How does a binder grip a surface where greasy side chains sit among charged ones? This site on a bacterial CRISPR-associated protein is mostly helical, with leucines and phenylalanines interspersed with lysines, glutamates and aspartates. Covering the first kind is generally favorable, while stripping water from the second has a cost.

The target sequence: MKLFLFFSHKLTDEQIIDAKNSLKISEFVNLPSDLQANFSQVPAEFGENELLNYAKSFFEYLDKNAKSEDFALIQGDFGLTFLLVKFCLENDITPLYATTKRDVVINENGLKTSIFKHVKFRKYVI

The starting binder, a nanobody: QVQLVESGGGLVQAGGSLRLSCAASRYTFEFSTMAWFRRAPGKEREFVAAIRLFDGSTYYADSVKGRFTISRDHAKNTVSLQMNSLRPEDTAVYYCAIGRLLGPPTLPESMRYWGQGTRVTVSA

Co-folded model of the target and the binder:
Amino acid sequence: MKLFLFFSHKLTDEQIIDAKNSLKISEFVNLPSDLQANFSQVPAEFGENELLNYAKSFFEYLDKNAKSEDFALIQGDFGLTFLLVKFCLENDITPLYATTKRDVVINENGLKTSIFKHVKFRKYVI
Amino acid sequence: QVQLVESGGGLVQAGGSLRLSCAASRYTFEFSTMAWFRRAPGKEREFVAAIRLFDGSTYYADSVKGRFTISRDHAKNTVSLQMNSLRPEDTAVYYCAIGRLLGPPTLPESMRYWGQGTRVTVSA
Repeated sequence: MKLFLFFSHKLTDEQIIDAKNSLKISEFVNLPSDLQANFSQVPAEFGENELLNYAKSFFEYLDKNAKSEDFALIQGDFGLTFLLVKFCLENDITPLYATTKRDVVINENGLKTSIFKHVKFRKYVI
Repeated sequence: QVQLVESGGGLVQAGGSLRLSCAASRYTFEFSTMAWFRRAPGKEREFVAAIRLFDGSTYYADSVKGRFTISRDHAKNTVSLQMNSLRPEDTAVYYCAIGRLLGPPTLPESMRYWGQGTRVTVSA
């Protein structure tokens, strides 16, 4: 099973291990560079119709490359994320997001910082 | 799990009309293709009509063009097949199906979900 990465960061080693163990992922699929750039840079001025048109290239990508029982990790712009999640649910692709736990630590400068540790992949539910 | 429920089948005389409906459970489909297929006794399923829900594009088998109309009621999350000028060779079990938005709408193997079917019998 494939995990399609609609995600602007690299997966951590812990996340890779969890995906393999919990979801039986055998292949991690990055977006092509042009789609990755568009996923990461949704224009803030877009209205609903422009956003729908913007999403079409991602729909075409999934329709061409994904199969039943494949997964998609989707974490980005709320509007585009919602459209991709609904597309996945309608097309037998399991949409997910990663959950993390916030830990506050004191760095070497004495300042409080937050670190985020992976917990699990959670399904988008309706 | 998605369930498709067909209705509107029955017995009708040649030249008559029937309207089939298909309702999908669980949620409203926006990014799918909905299609009608049929199976006559002793034959394989064949494509009848499809509609792409995103843009409303329609597709018809040559054997039904001009007689059958597929349409969507977005508010009720249903797809209908209006069947006019029915012929005895239209006798079959009619199945509703949902497939991928951009996949081939005419192939049964492109469909992800199938209904149980509704029988249409057209008497001479």

Every structure and binding effect here is a model prediction, and experiments might show something different. Numbering runs sequentially along each chain and follows no antibody scheme.

In the starting model, the binder's CDR1 loop (including positions 27 to 32) lies around target Lys86 and Glu90. Phe54 in CDR2 meets target Lys56, while CDR3 contributes Leu101, Leu102 and Arg112. Each round modifies the parent sequence, meaning the best design so far.

Q: Could Phe31Ile give the binder a tighter hold on the target?

A: No, the predicted hold is looser. In the parent, Phe31 nestles against target Phe59, Leu83, Lys86, Phe87 and Glu90, and its backbone hydrogen-bonds to Glu90 and Asn91. The variant has no reliable pose, but a smaller, branched side chain plausibly covers this patch less well.

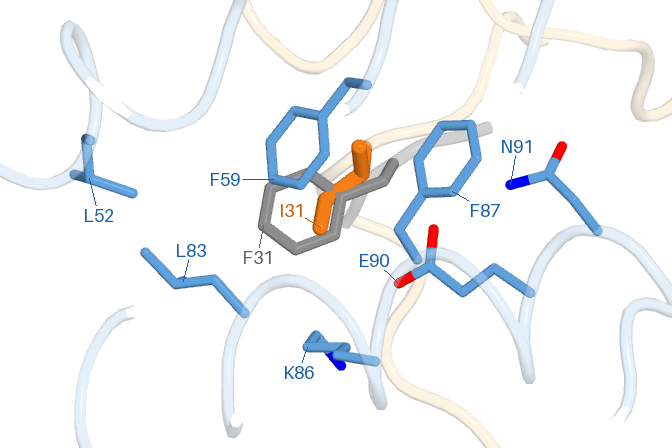
Phe31Ile, with the old side chain gray, the new one orange and target residues, including Phe59, Leu83 and Phe87, blue. The close-ups each come from a single predicted structure, whose polar contacts are dashed; the text follows the consensus of the predictions, so the two can differ.

Q: Does the Phe31Val variant bind more tightly than the parent sequence?

A: No, modelled binding is weaker, and the pose is again uncertain. Valine is hydrophobic too, which suggests that greasiness alone cannot substitute for a broad ring beside the target's phenylalanines.

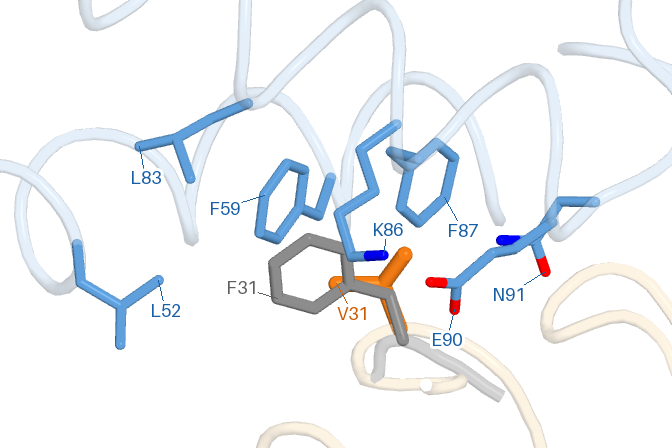
Phe31Val beside target Phe59, Leu83 and Phe87.

Q: How do Phe31Lys and Phe54Tyr together change binding?

A: They erode predicted binding severely, leaving no trustworthy pose. Lysine brings a charge to the hydrophobic patch, and tyrosine adds a hydroxyl to the ring that meets target Lys56. Burying the charge is a likely cost, but this round cannot separate the replacements.

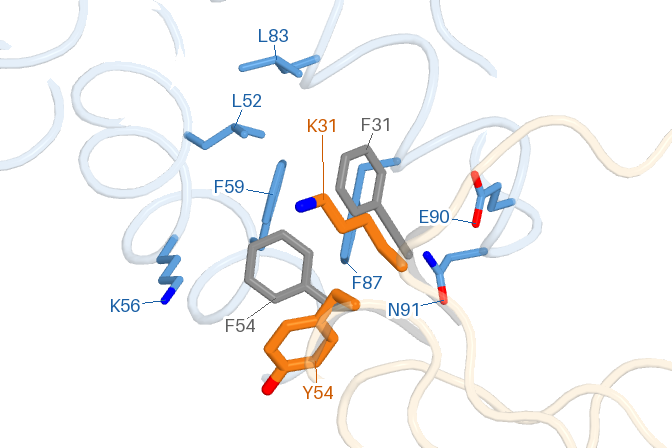
Phe31Lys and Phe54Tyr laid onto the earlier design's pose, near target Lys56, Phe59 and Phe87.

Q: Does Phe29Glu bring about stronger binding?

A: No, computed binding weakens. The binder's Phe29 rests against target Glu90, so a glutamate here might set like charges side by side. Without a dependable pose, that remains an inference.

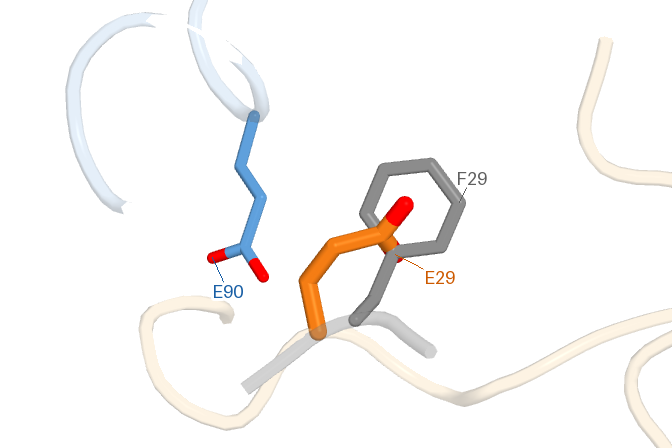
Phe29Glu beside target Glu90.

Q: Could Tyr27Trp with Glu30Tyr tighten the hold?

A: No, the predicted hold stays similar, and the parent is kept. The larger Trp27 retains contact with target Glu90 and Ile126 and also reaches Leu89. Tyr30 keeps the backbone hydrogen bond to target Glu90 but gives up contact with Lys86, and the binder's Ser32 loses its backbone bond to Glu90. Gains and losses may cancel.

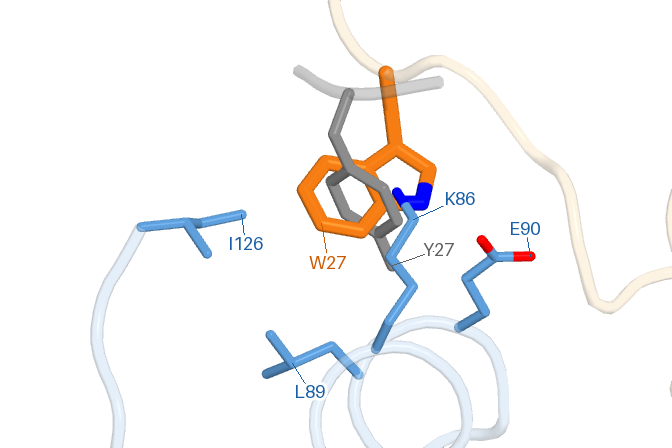
Tyr27Trp beside target Lys86, Leu89, Glu90 and Ile126.

Q: Does a variant with Phe54Asp and Arg112Gly bind more tightly?

A: No, it is predicted to bind far more weakly and cannot be placed with confidence. One replacement removes the ring lying against target Lys56, and the other deletes the side chain touching target Asn91 and Asp92. Either loss, or both, could be responsible.

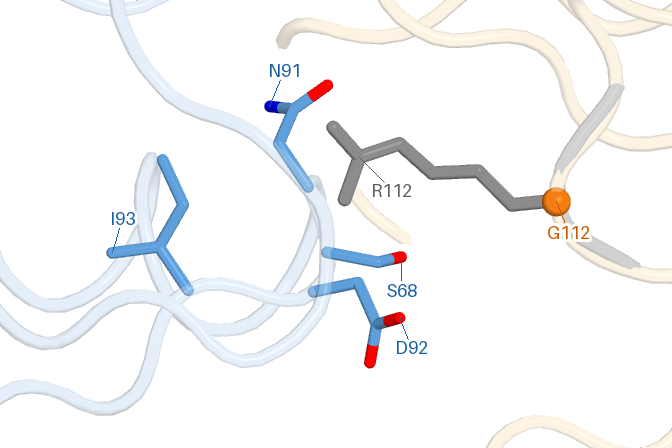
Arg112Gly laid onto the earlier design's pose, near target Asn91, Asp92 and Ile93.

Q: What do Glu30Ser and Leu101Phe do to binding?

A: They boost predicted binding greatly, and both enter the parent sequence. Where Leu101 touches only target Phe87, Phe101 spans Phe59, Glu60, Asp63 and Phe87, with a backbone hydrogen bond to Asp63. Ser30 keeps its backbone bond to target Glu90 but loses contact with Lys86.

Elsewhere, binder Tyr27 reaches target Leu89, binder Phe54 reaches Leu52, and binder Leu102 gains a backbone bond to Asp63, while Ser32 loses its own to Glu90. The new ring may fill the interface better, and serine removes a negative charge near target Glu90, but neither replacement can claim the gain alone.

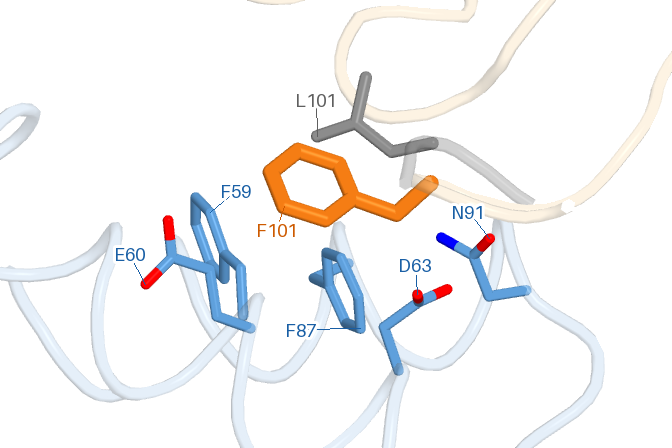
Leu101Phe beside target Phe59, Glu60, Asp63 and Phe87.

Q: Does Gly103Ala produce stronger binding than the new parent's?

A: Yes, stronger binding is predicted, and alanine is carried forward. The contacts do not explain why: Gly103 in CDR3 only grazes target Asp63, and Ala103 makes no consistent contact. Alanine may restrict the loop's flexibility in a useful way.

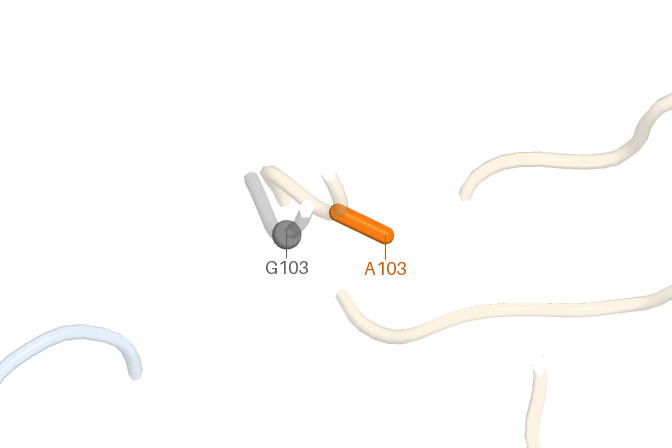
Gly103Ala, with no target residue close enough to be drawn.

Q: Could Phe31Gln give a tighter hold?

A: No, the modelled hold is far looser. Gln31 still touches target Phe59 and Phe87 and keeps the backbone bonds to Glu90 and Asn91, but the ring's packing against Leu52, Lys86 and Glu90 is gone. New hydrogen bonds, from Gln31 to the backbone of target Phe87 and from binder Ser30 to target Lys86, apparently cannot repay that loss.

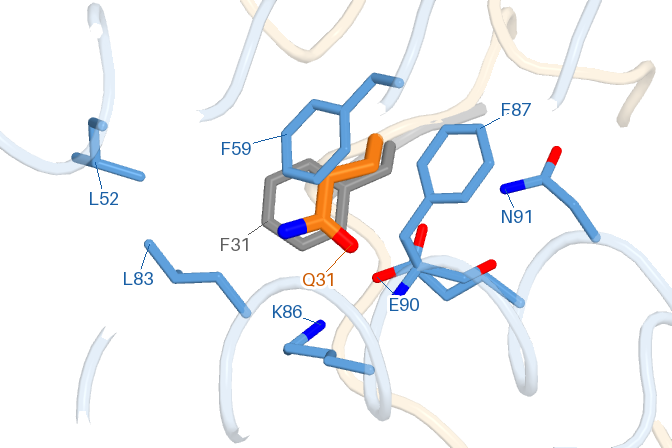
Phe31Gln among target Leu52, Phe59, Lys86, Phe87 and Glu90.

Q: With Tyr27Met and Phe31Leu, does the nanobody bind more tightly?

A: No, computed binding is far weaker, with no convincing pose. Both replacements remove rings: Tyr27 from target Leu89, Glu90 and Ile126, and Phe31 from the patch around target Phe59 and Phe87. This fits a preference for phenylalanine at 31, though methionine may share the blame.

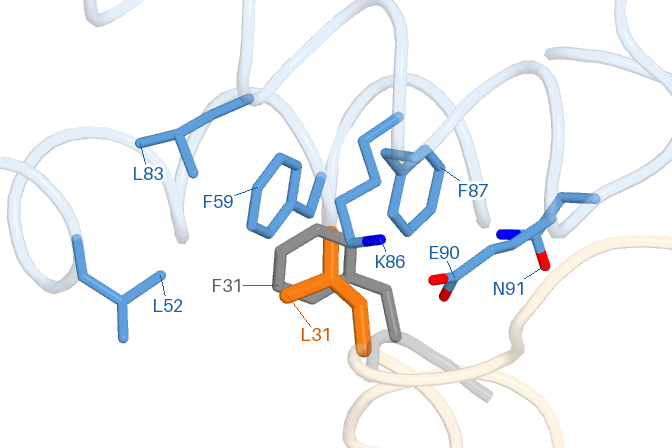
Phe31Leu beside target Leu52, Phe59 and Phe87.

Q: How does Phe54Leu change binding?

A: It erodes predicted binding. The binder's Phe54 lies against target Leu52, Lys56 and Phe59, whereas leucine keeps Leu52 and Lys56 but misses Phe59. Its shorter reach probably leaves some hydrophobic surface uncovered.

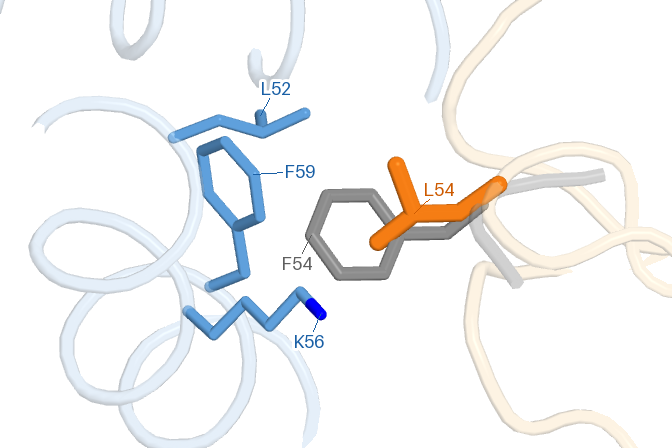
Phe54Leu beside target Leu52, Lys56 and Phe59.

Q: Do Phe31Tyr and Phe101Asp strengthen binding?

A: No, modelled binding weakens sharply, and the pose becomes unreliable. In the parent, both rings contact target Phe59 and Phe87. Tyrosine adds a hydroxyl that may be hard to bury, while aspartate trades a ring for a negative charge near target Glu60 and Asp63. Their separate costs are unknown.

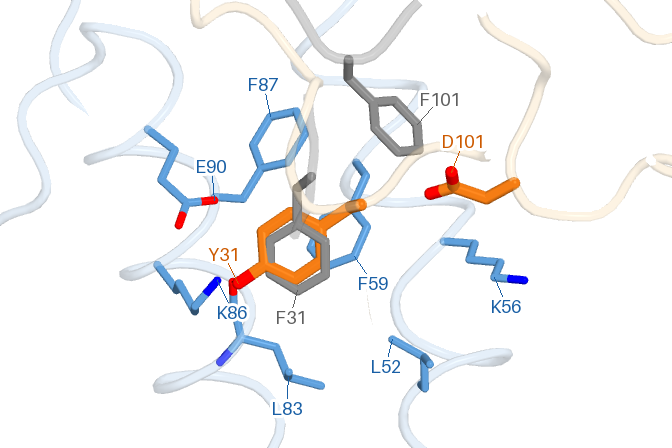
Phe31Tyr and Phe101Asp, with target residues including Phe59, Leu83 and Phe87.

Q: Could Ser32Val give the binder a firmer hold?

A: Yes, the predicted hold is tighter, and valine joins the parent sequence. By this stage Ser32 only brushes target Glu90 and Asn91, whereas Val32 settles against Glu90. A glutamate has nonpolar carbons below its charged tip, and valine may take advantage of them.

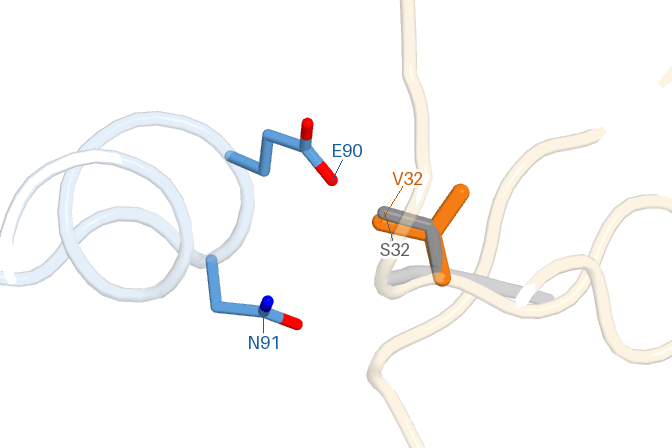
Ser32Val beside target Glu90 and Asn91.

Q: Does the Leu102Phe variant bind more tightly than its parent?

A: No, binding is expected to be weaker. Phe102 preserves the backbone hydrogen bond to target Asp63 but loses leucine's snug contact with that residue. The bulkier ring may fit this acidic spot poorly.

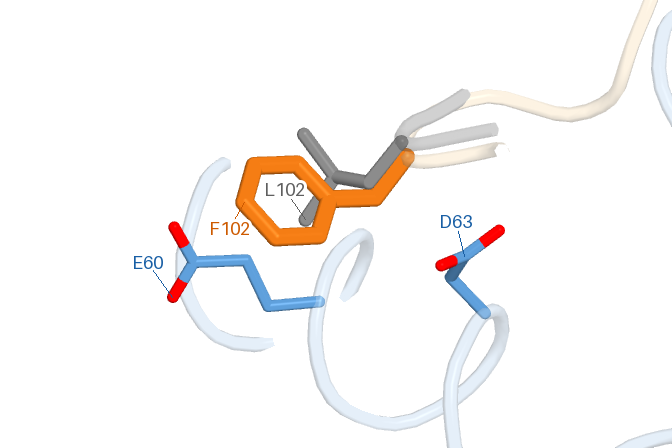
Leu102Phe beside target Glu60 and Asp63.

Q: What does Phe54Leu do now that the parent carries Val32?

A: It leaves predicted binding about as is, so Phe54 stays. This time leucine matches the ring's contacts with target Leu52, Lys56 and Phe59. Both tests of this replacement fit the idea that reaching Phe59 matters more here than being aromatic.

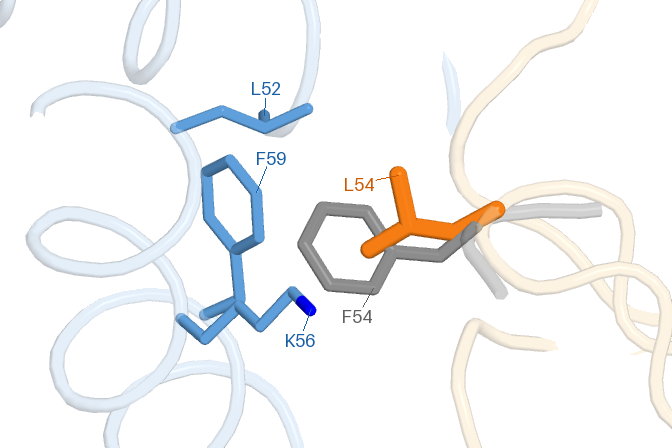
Phe54Leu with target Leu52, Lys56 and Phe59.

The best design carries Glu30Ser, Ser32Val, Leu101Phe and Gly103Ala. It is predicted to bind far better than the start, and its interface is modelled with confidence.

Its sequence: QVQLVESGGGLVQAGGSLRLSCAASRYTFSFVTMAWFRRAPGKEREFVAAIRLFDGSTYYADSVKGRFTISRDHAKNTVSLQMNSLRPEDTAVYYCAIGRFLAPPTLPESMRYWGQGTRVTVSA

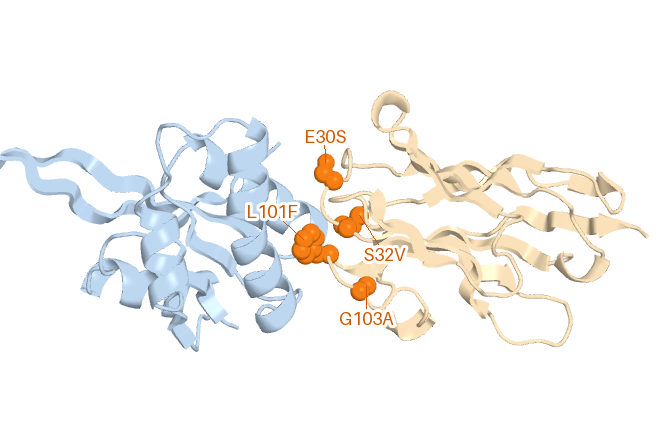
The whole final complex, with the target pale blue, the binder pale orange and side chains that differ from the start as orange spheres.

The predictions favor a binder that covers target Phe59 and Phe87 with phenylalanines at positions 31 and 101. The evidence is firmest at 31, since 101 changes only alongside other positions. They also favor a hydrophobic side chain at 54 that reaches target Phe59, valine at 32 against target Glu90, leucine over phenylalanine at 102, and alanine over glycine at 103.

Polar contacts surround that core in the model. The CDR1 backbone bonds to target Lys86, Glu90 and Asn91, and the CDR3 backbone to Asp63 and Asn91. Binder Arg100 bonds to the backbone of target Leu62 and Ala66, while target Asp92 takes a salt bridge from binder Arg112 and a hydrogen bond from Tyr113.

The predictions disfavor smaller aliphatic or polar side chains at binder position 31, even when hydrogen bonds are gained. They also argue against trading interface rings for acids, directly at 29 and, more tentatively, in paired replacements at 54 and 101.